Scientist: The target is a HesB/YadR/YfhF-family protein from Actinomycetes, with this sequence: MLTISESAAEVIKLVLVGGDSSEGSGLRIAPAGDGLQASIASAPEATDQVVEASGIRVFLEEQVAQLLDDKTLDAERDANGELALAVRD

The starting binder is a nanobody: QVQLQESGGGLVQAGGSLRLSCAVSGSTRGILIMDWYRQAPGKQRELVASLYIDGRTDYADSVKGRFTITRDNAKNTVYLQMNSLKPEDTAVYYCHATRLASEGPIELEDYWGQGTQVTVSS

In silico complex, binder last:
């Protein structure tokens, strides 16, 4: 199961607030091209894996849930102030 | 589009105070974080203070207890109150914003002000 770091959970909370999200909303991660894409979703899809941490939810598309098993979703700010979510071991 | 304009910099004696202002205009909806950075000559730019959309604040260790970030929503302005200034605080101070572009896939946008000089004399 994907682990969500405290830093990533904090960023996701900010995104959900800034996106004017309804109760039950979460960050959905799904395939996009050669990689993964995150978006705000009001509910999980029927086959999504739901990961809860620190009051937020992450919805993983079925194949993404398998790909990200044993991984950690983390958040980083680089030296230019750019905030990014990243997956690590 | 977000536009950030700093003001309030200047020359001040050590031990003195200044308040920097960052006027925020344009598409201000979706701003998640407002920051102050600073860059001293010959040094890397460093994060000084952050104000999050949920009201939380964070500070660099070097300024804790001396600097305070606040926001006046009616004026769309973010402030940095700087007290007990030291020569080491001499730098160009930059306002920065992280904004959520809320259409479709999550995209975070970064906006920078032009900077305002703070010079602290010994």

Where does it sit?

Colleague: Every structure and outcome here is a model's prediction, and none is a measurement. Numbering is sequential along each chain, with no antibody scheme. The site combines a target helix bearing L14, V15 and V17 with strands around A38 and L83. The binder's L32, I33, Y52, I53 and L100 rest on the helix, while its I106 and L108 reach the strands. Binder R29, D35 and R56 form salt bridges with target D20, R77 and E10, respectively.

Scientist: Taking that as the working design, does the L100E+I106W variant lose affinity for the target?

Colleague: Yes, predicted affinity falls sharply, and no reliable pose emerges. In CDR3, L100 touches target V15, while I106 nestles among target V15, L27, A38, S39 and I40. A charge beside that greasy patch and a bulky ring within it could each be responsible.

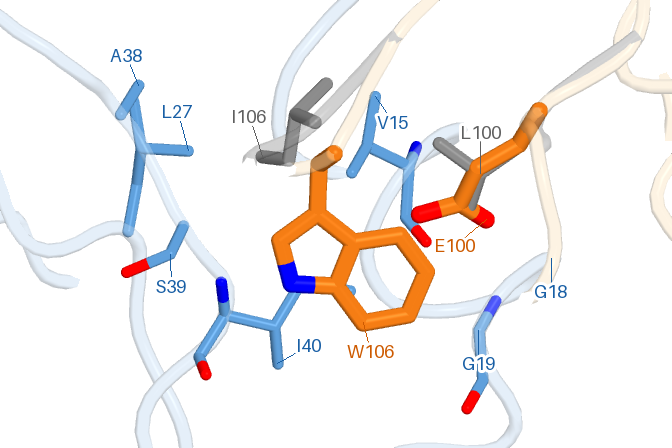
L100E+I106W laid onto the earlier pose near target V15, L27 and I40, with old side chains gray, new ones orange and target residues blue. Each close-up shows one of several predicted models, with close polar atoms joined by dashes; only those that persist from model to model count as bonds in the text.

Scientist: Would you expect D35W+P105D to destabilise the complex?

Colleague: Yes, it is likely much less stable, with no convincing docking. Tryptophan cannot reproduce the salt bridge from CDR1's D35 to target R77, and aspartate replaces a rigid CDR3 proline lying against target Q37. Their effects can't be separated.

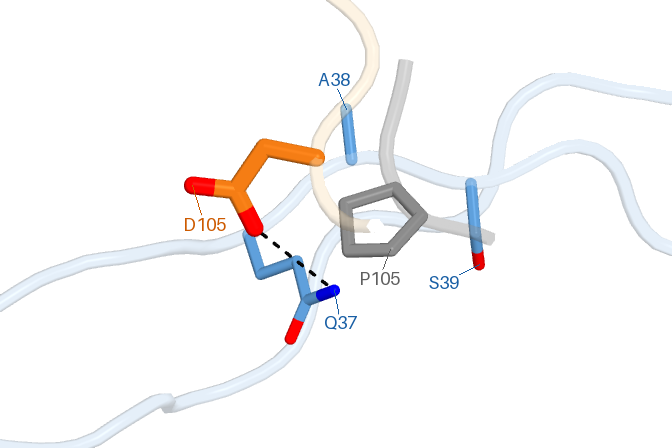
P105D beside target Q37, A38 and S39.

Scientist: If you tried D110S, what would you anticipate for binding?

Colleague: A predicted improvement. D110 in CDR3 holds its negative charge close to target E82. Serine keeps the contact without the charge, which probably relieves repulsion. D110S joins the working design.

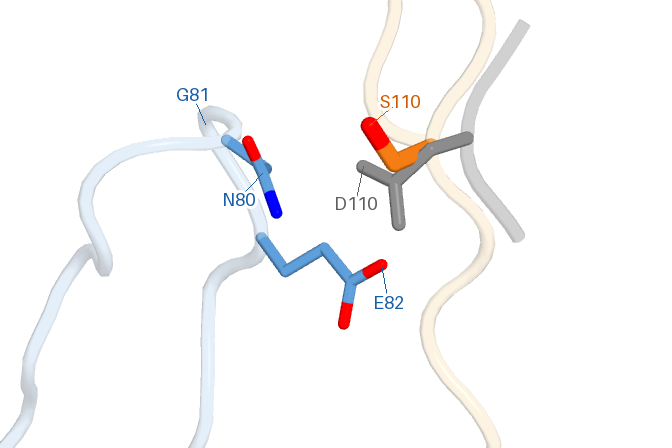
D110S with target N80, G81 and E82.

Scientist: How does I53Y+H96T alter the interaction?

Colleague: The modelled interaction is greatly diminished, leaving no trustworthy pose. I53 in CDR2 lies against target L14 and V17, and H96 in CDR3 against target G81. Tyrosine may fit the helix poorly, or threonine may fall short of the glycine.

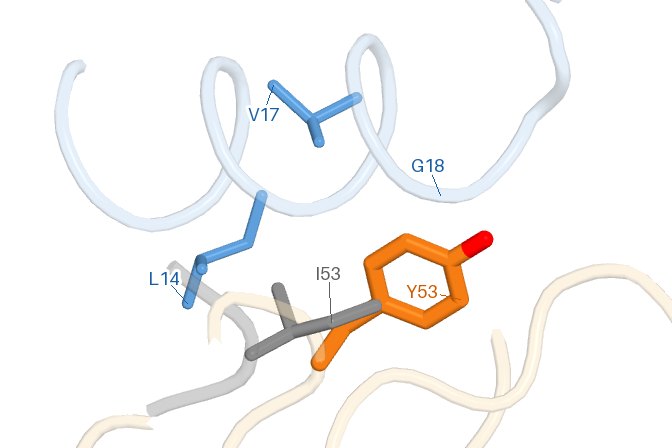
I53Y near target L14, V17 and G18.

Scientist: Is Y52M+I53F a poorer binder than the working design?

Colleague: Yes, far poorer by prediction, and its placement is uncertain. Both original CDR2 residues cover target L14. The replacements are hydrophobic, so oiliness alone seems insufficient here.

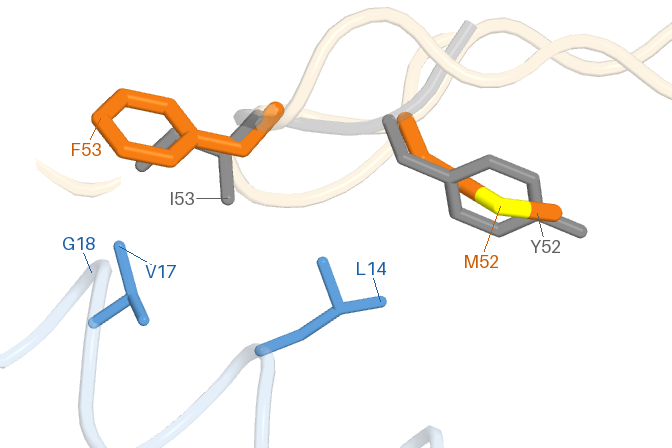
Y52M+I53F beside target L14, V17 and G18.

Scientist: Does Y52D lose affinity?

Colleague: Yes, some affinity is predicted to be lost. Aspartate still touches target L14, but a small, charged group is presumably a poorer cover for leucine than tyrosine's broad ring.

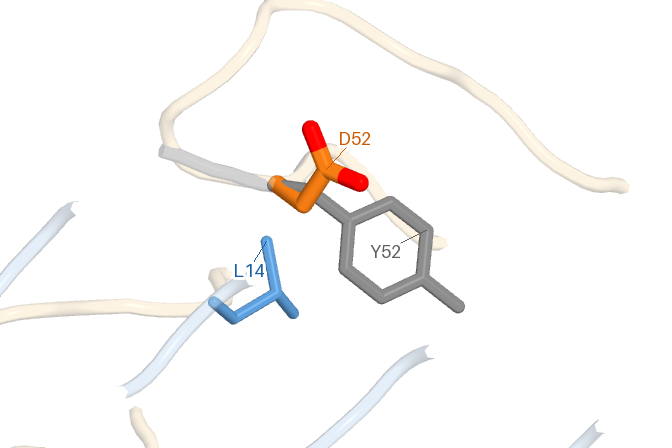
Y52D against target L14.

Scientist: Would you expect L100Y to destabilise the complex?

Colleague: Yes, it is likely destabilised severely. Tyrosine keeps leucine's contact with target V15 and extends to target G19 and I40, but binder I106 loses its own contact with I40. The ring may crowd its neighbour, so touching more of the target need not help.

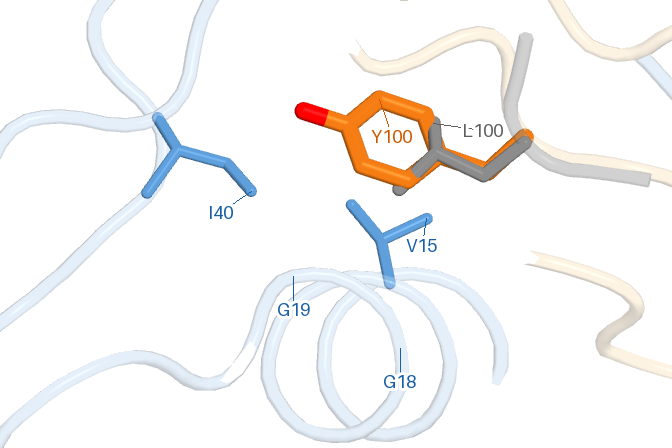
L100Y among target V15, G18, G19 and I40.

Scientist: What would you anticipate from Y52V+H96N?

Colleague: A steep decline in predicted binding, with no settled position on the target. The rings lying on target L14 and G81 both give way to smaller side chains, and either loss could matter.

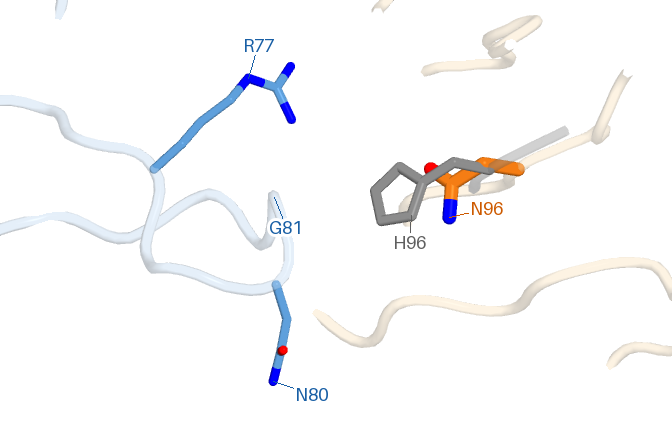
H96N near target R77, N80 and G81.

Scientist: How does E103T+L108F alter the interaction?

Colleague: It is enhanced in the prediction. Within CDR3, L108 touches only target L83, whereas phenylalanine spans target V11, V15, L83 and A84, linking helix and strand. Binder I33 also gains contact with target R77. Position 103 has no steady contact before or after, so the ring is the likelier cause, though it isn't tested alone. Both mutations carry forward.

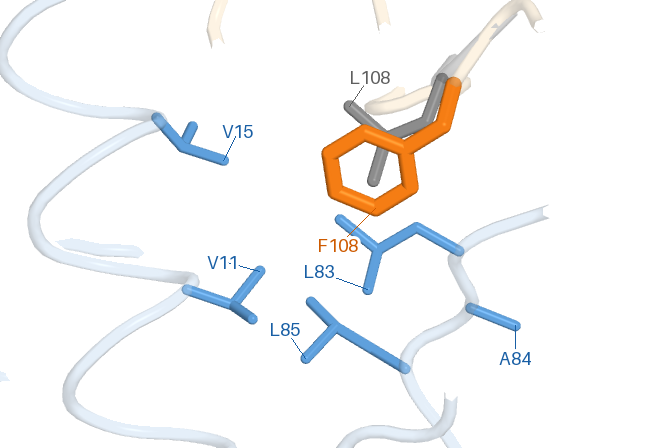
L108F among target V11, V15, L83, A84 and L85.

Scientist: Is L32T+H96L a poorer binder than this updated working design?

Colleague: Yes, a much poorer one is predicted, without a dependable pose. L32 in CDR1 covers target L14 and V15, and threonine is shorter and more polar. The histidine against target G81 goes too, so the cause is ambiguous.

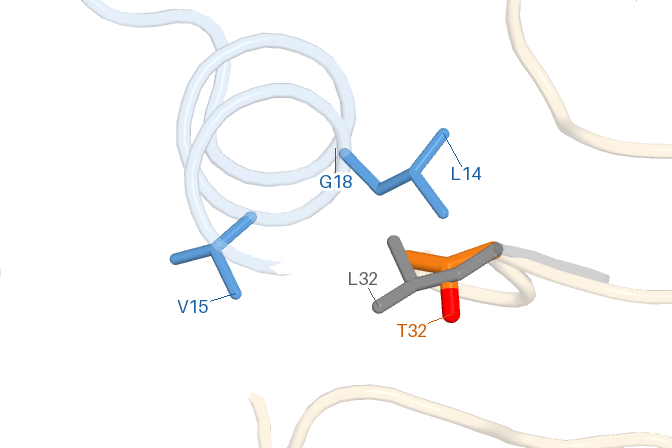
L32T beside target L14, V15 and G18.

Scientist: Does L32R+D35R lose affinity?

Colleague: Yes, computed affinity drops heavily, and no clear binding mode remains. One arginine would bring charge to the target's nonpolar L14 and V15. The other would turn the salt bridge with target R77 into a meeting of like charges.

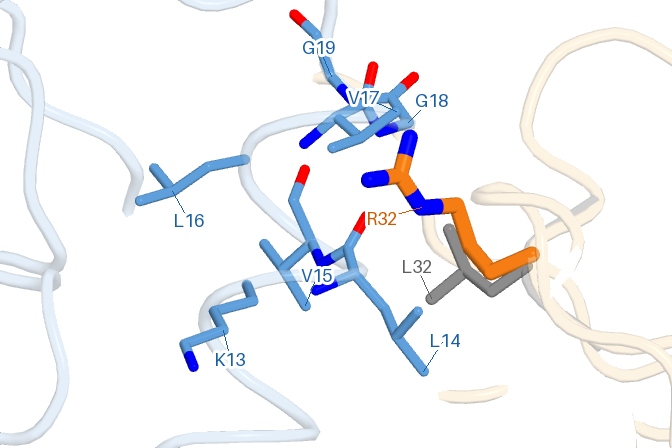
L32R laid onto the earlier pose, along target residues K13 to G19.

Scientist: Would you expect I53M to destabilise the complex?

Colleague: Yes, it is likely destabilised a great deal. Methionine keeps target V17 and reaches G18, but lets go of L14. Binder L32 also loses target V15, and binder I33 loses target L14. Isoleucine's compact, branched shape may help seat the neighbouring CDR1 on the helix.

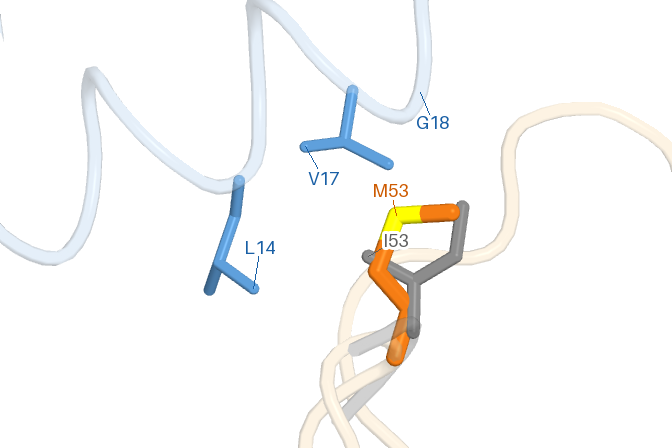
I53M with target L14, V17 and G18.

Scientist: What would you anticipate from I53L+F108T?

Colleague: A large predicted decline, and the pose becomes unreliable. Leucine moves the branch point facing target L14 and V17, while threonine removes the ring spanning target V15 and L83. Neither can be blamed alone.

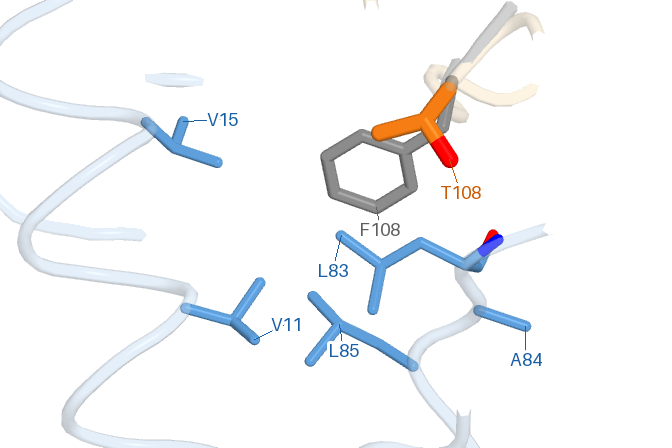
F108T laid onto the earlier pose, near target V11, V15, L83 and A84.

Scientist: How does S50A+L100V alter the interaction?

Colleague: It is diminished in the model. S50 in CDR2 only grazes target R77, and L100 touches target V15, but neither replacement holds a steady contact. Valine is probably too short, although losing the serine hydroxyl may contribute.

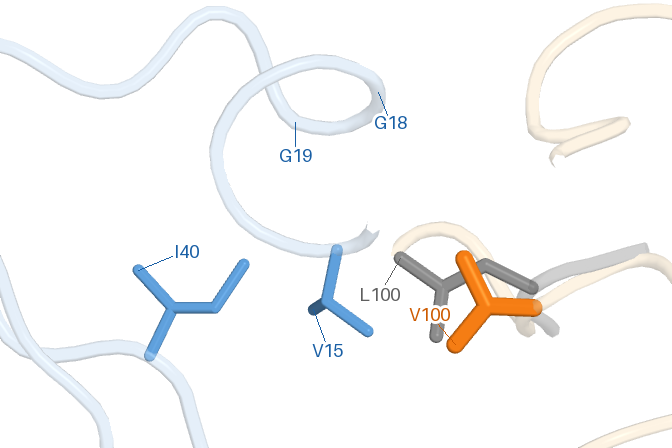
L100V near target V15, G18, G19 and I40.

Scientist: Is L32V a poorer binder than the working design?

Colleague: Yes, it is expected to bind less well. Valine retains target L14 but misses V15, which suggests this position needs leucine's reach to cover both.

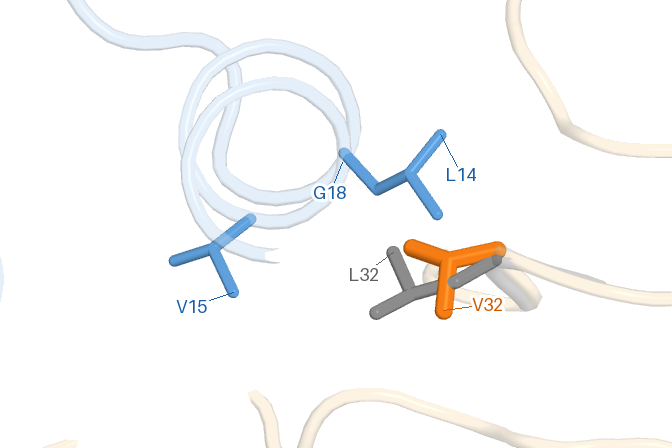
L32V beside target L14, V15 and G18.

Scientist: Does L32M+Y52P lose affinity?

Colleague: Yes, predicted affinity is lower. Methionine still covers target L14 and V15, and proline still touches L14, but the surroundings shift. Binder D54 gains target L14, and binder T103 gains packing and a backbone hydrogen bond with target I40. Meanwhile, binder I33, I53 and F108 lose target R77, L14 and V11, respectively. Proline may reshape CDR2, but this mixed exchange doesn't clearly explain the result.

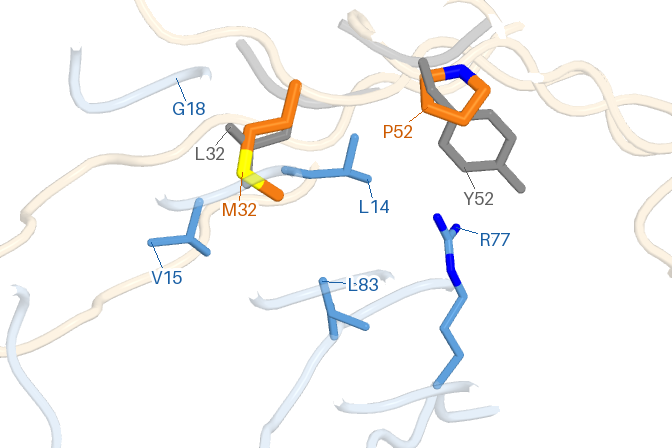
L32M+Y52P with target L14, V15, G18, R77 and L83.

Scientist: Would you expect T98I+G104D to destabilise the complex?

Colleague: No, the complex is likely stabilised. In CDR3, isoleucine keeps threonine's contact with target L83 and offers it a more hydrophobic partner. G104 merely brushes target S39, whereas aspartate rests against it and forms a hydrogen bond. Binder T103 gains packing and a backbone hydrogen bond with target I40, while binder I33 loses target R77 and binder F108 loses target V11. Those shifts also appear with L32M+Y52P, so they alone are unlikely to explain the gain. Both mutations enter the working design, with the credit unresolved.

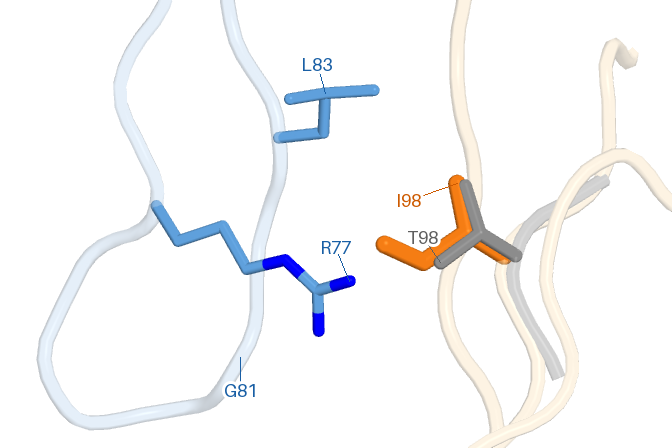
T98I near target R77, G81 and L83.

Scientist: What would you anticipate from I106V?

Colleague: Essentially no change in predicted binding. Valine gives up target L27 and I40 but keeps V15, A38, S39 and the backbone hydrogen bond to A38. Isoleucine's extra reach seems dispensable in this design, though the working design keeps it.

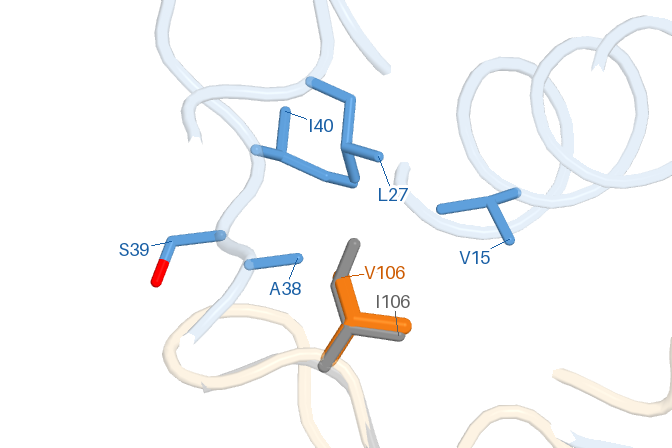
I106V among target V15, L27, A38, S39 and I40.

Scientist: How does D54Q+I106V alter the interaction?

Colleague: The computed interaction stays about the same. D54 in CDR2 scarcely meets target L14, while glutamine rests on target V17. Valine makes the same contacts as it does alone, and binder F108 regains target V11. With no net benefit, neither mutation is kept.

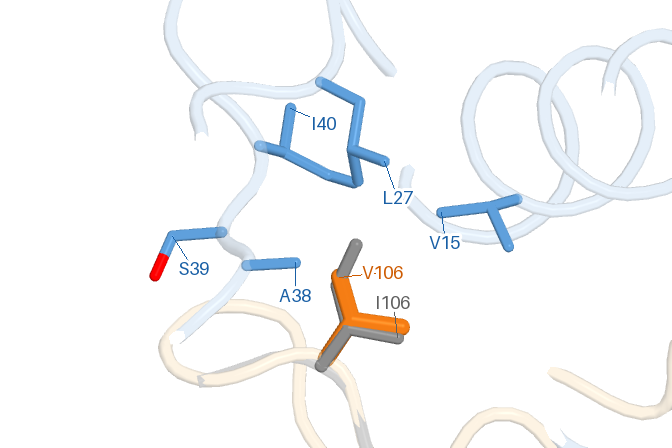
I106V, from the D54Q+I106V variant, with target V15, L27, A38, S39 and I40.

Scientist: Which design is best overall?

Colleague: The one carrying T98I+E103T+G104D+L108F+D110S, all in CDR3. It is predicted to bind far better than the start, with a confidently modelled interface. In it, binder S110 hydrogen-bonds to target E82, and framework W112 to the backbone of target N80. Its sequence is: QVQLQESGGGLVQAGGSLRLSCAVSGSTRGILIMDWYRQAPGKQRELVASLYIDGRTDYADSVKGRFTITRDNAKNTVYLQMNSLKPEDTAVYYCHAIRLASTDPIEFESYWGQGTQVTVSS

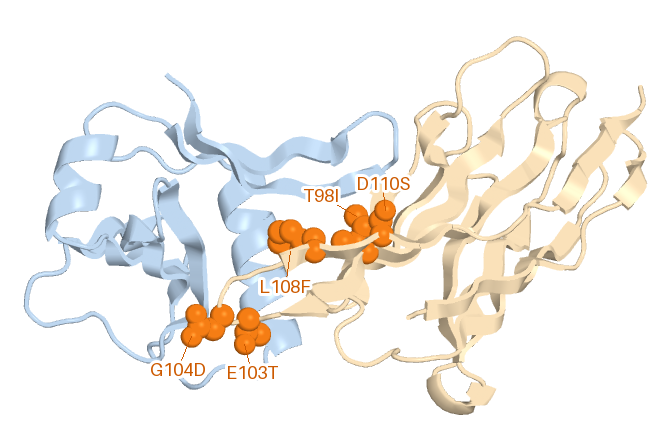
The whole final complex, with the target pale blue, the binder pale orange and side chains that differ from the start as orange spheres.

Scientist: So what does this target want from a binder?

Colleague: The predictions favor closely fitted, largely nonpolar cover for the target helix at L14, V15 and V17. On the binder, that means leucine at 32 and 100, tyrosine at 52 and isoleucine at 53. Single mutations at each weaken predicted binding, even conservative ones at 32 and 53.

Along the target strands, they favor isoleucine or valine at binder 106, with its backbone bonded to target A38. Binder F108 and I98 suit target L83, and binder D104 and T103 supply hydrogen bonds to target S39 and the I40 backbone, though these four mutations are only assessed in pairs. The clearest single gain is a small, neutral, polar residue at binder 110, facing target E82.

The best design also retains its salt bridges to target E10, D20 and R77, and binder H96 against target G81. Every variant altering binder D35 or H96 fares badly, but always alongside another mutation. The predictions argue against like charges facing each other, charge on the hydrophobic patch, a bulky ring at binder 100, and side chains too short to reach target V15.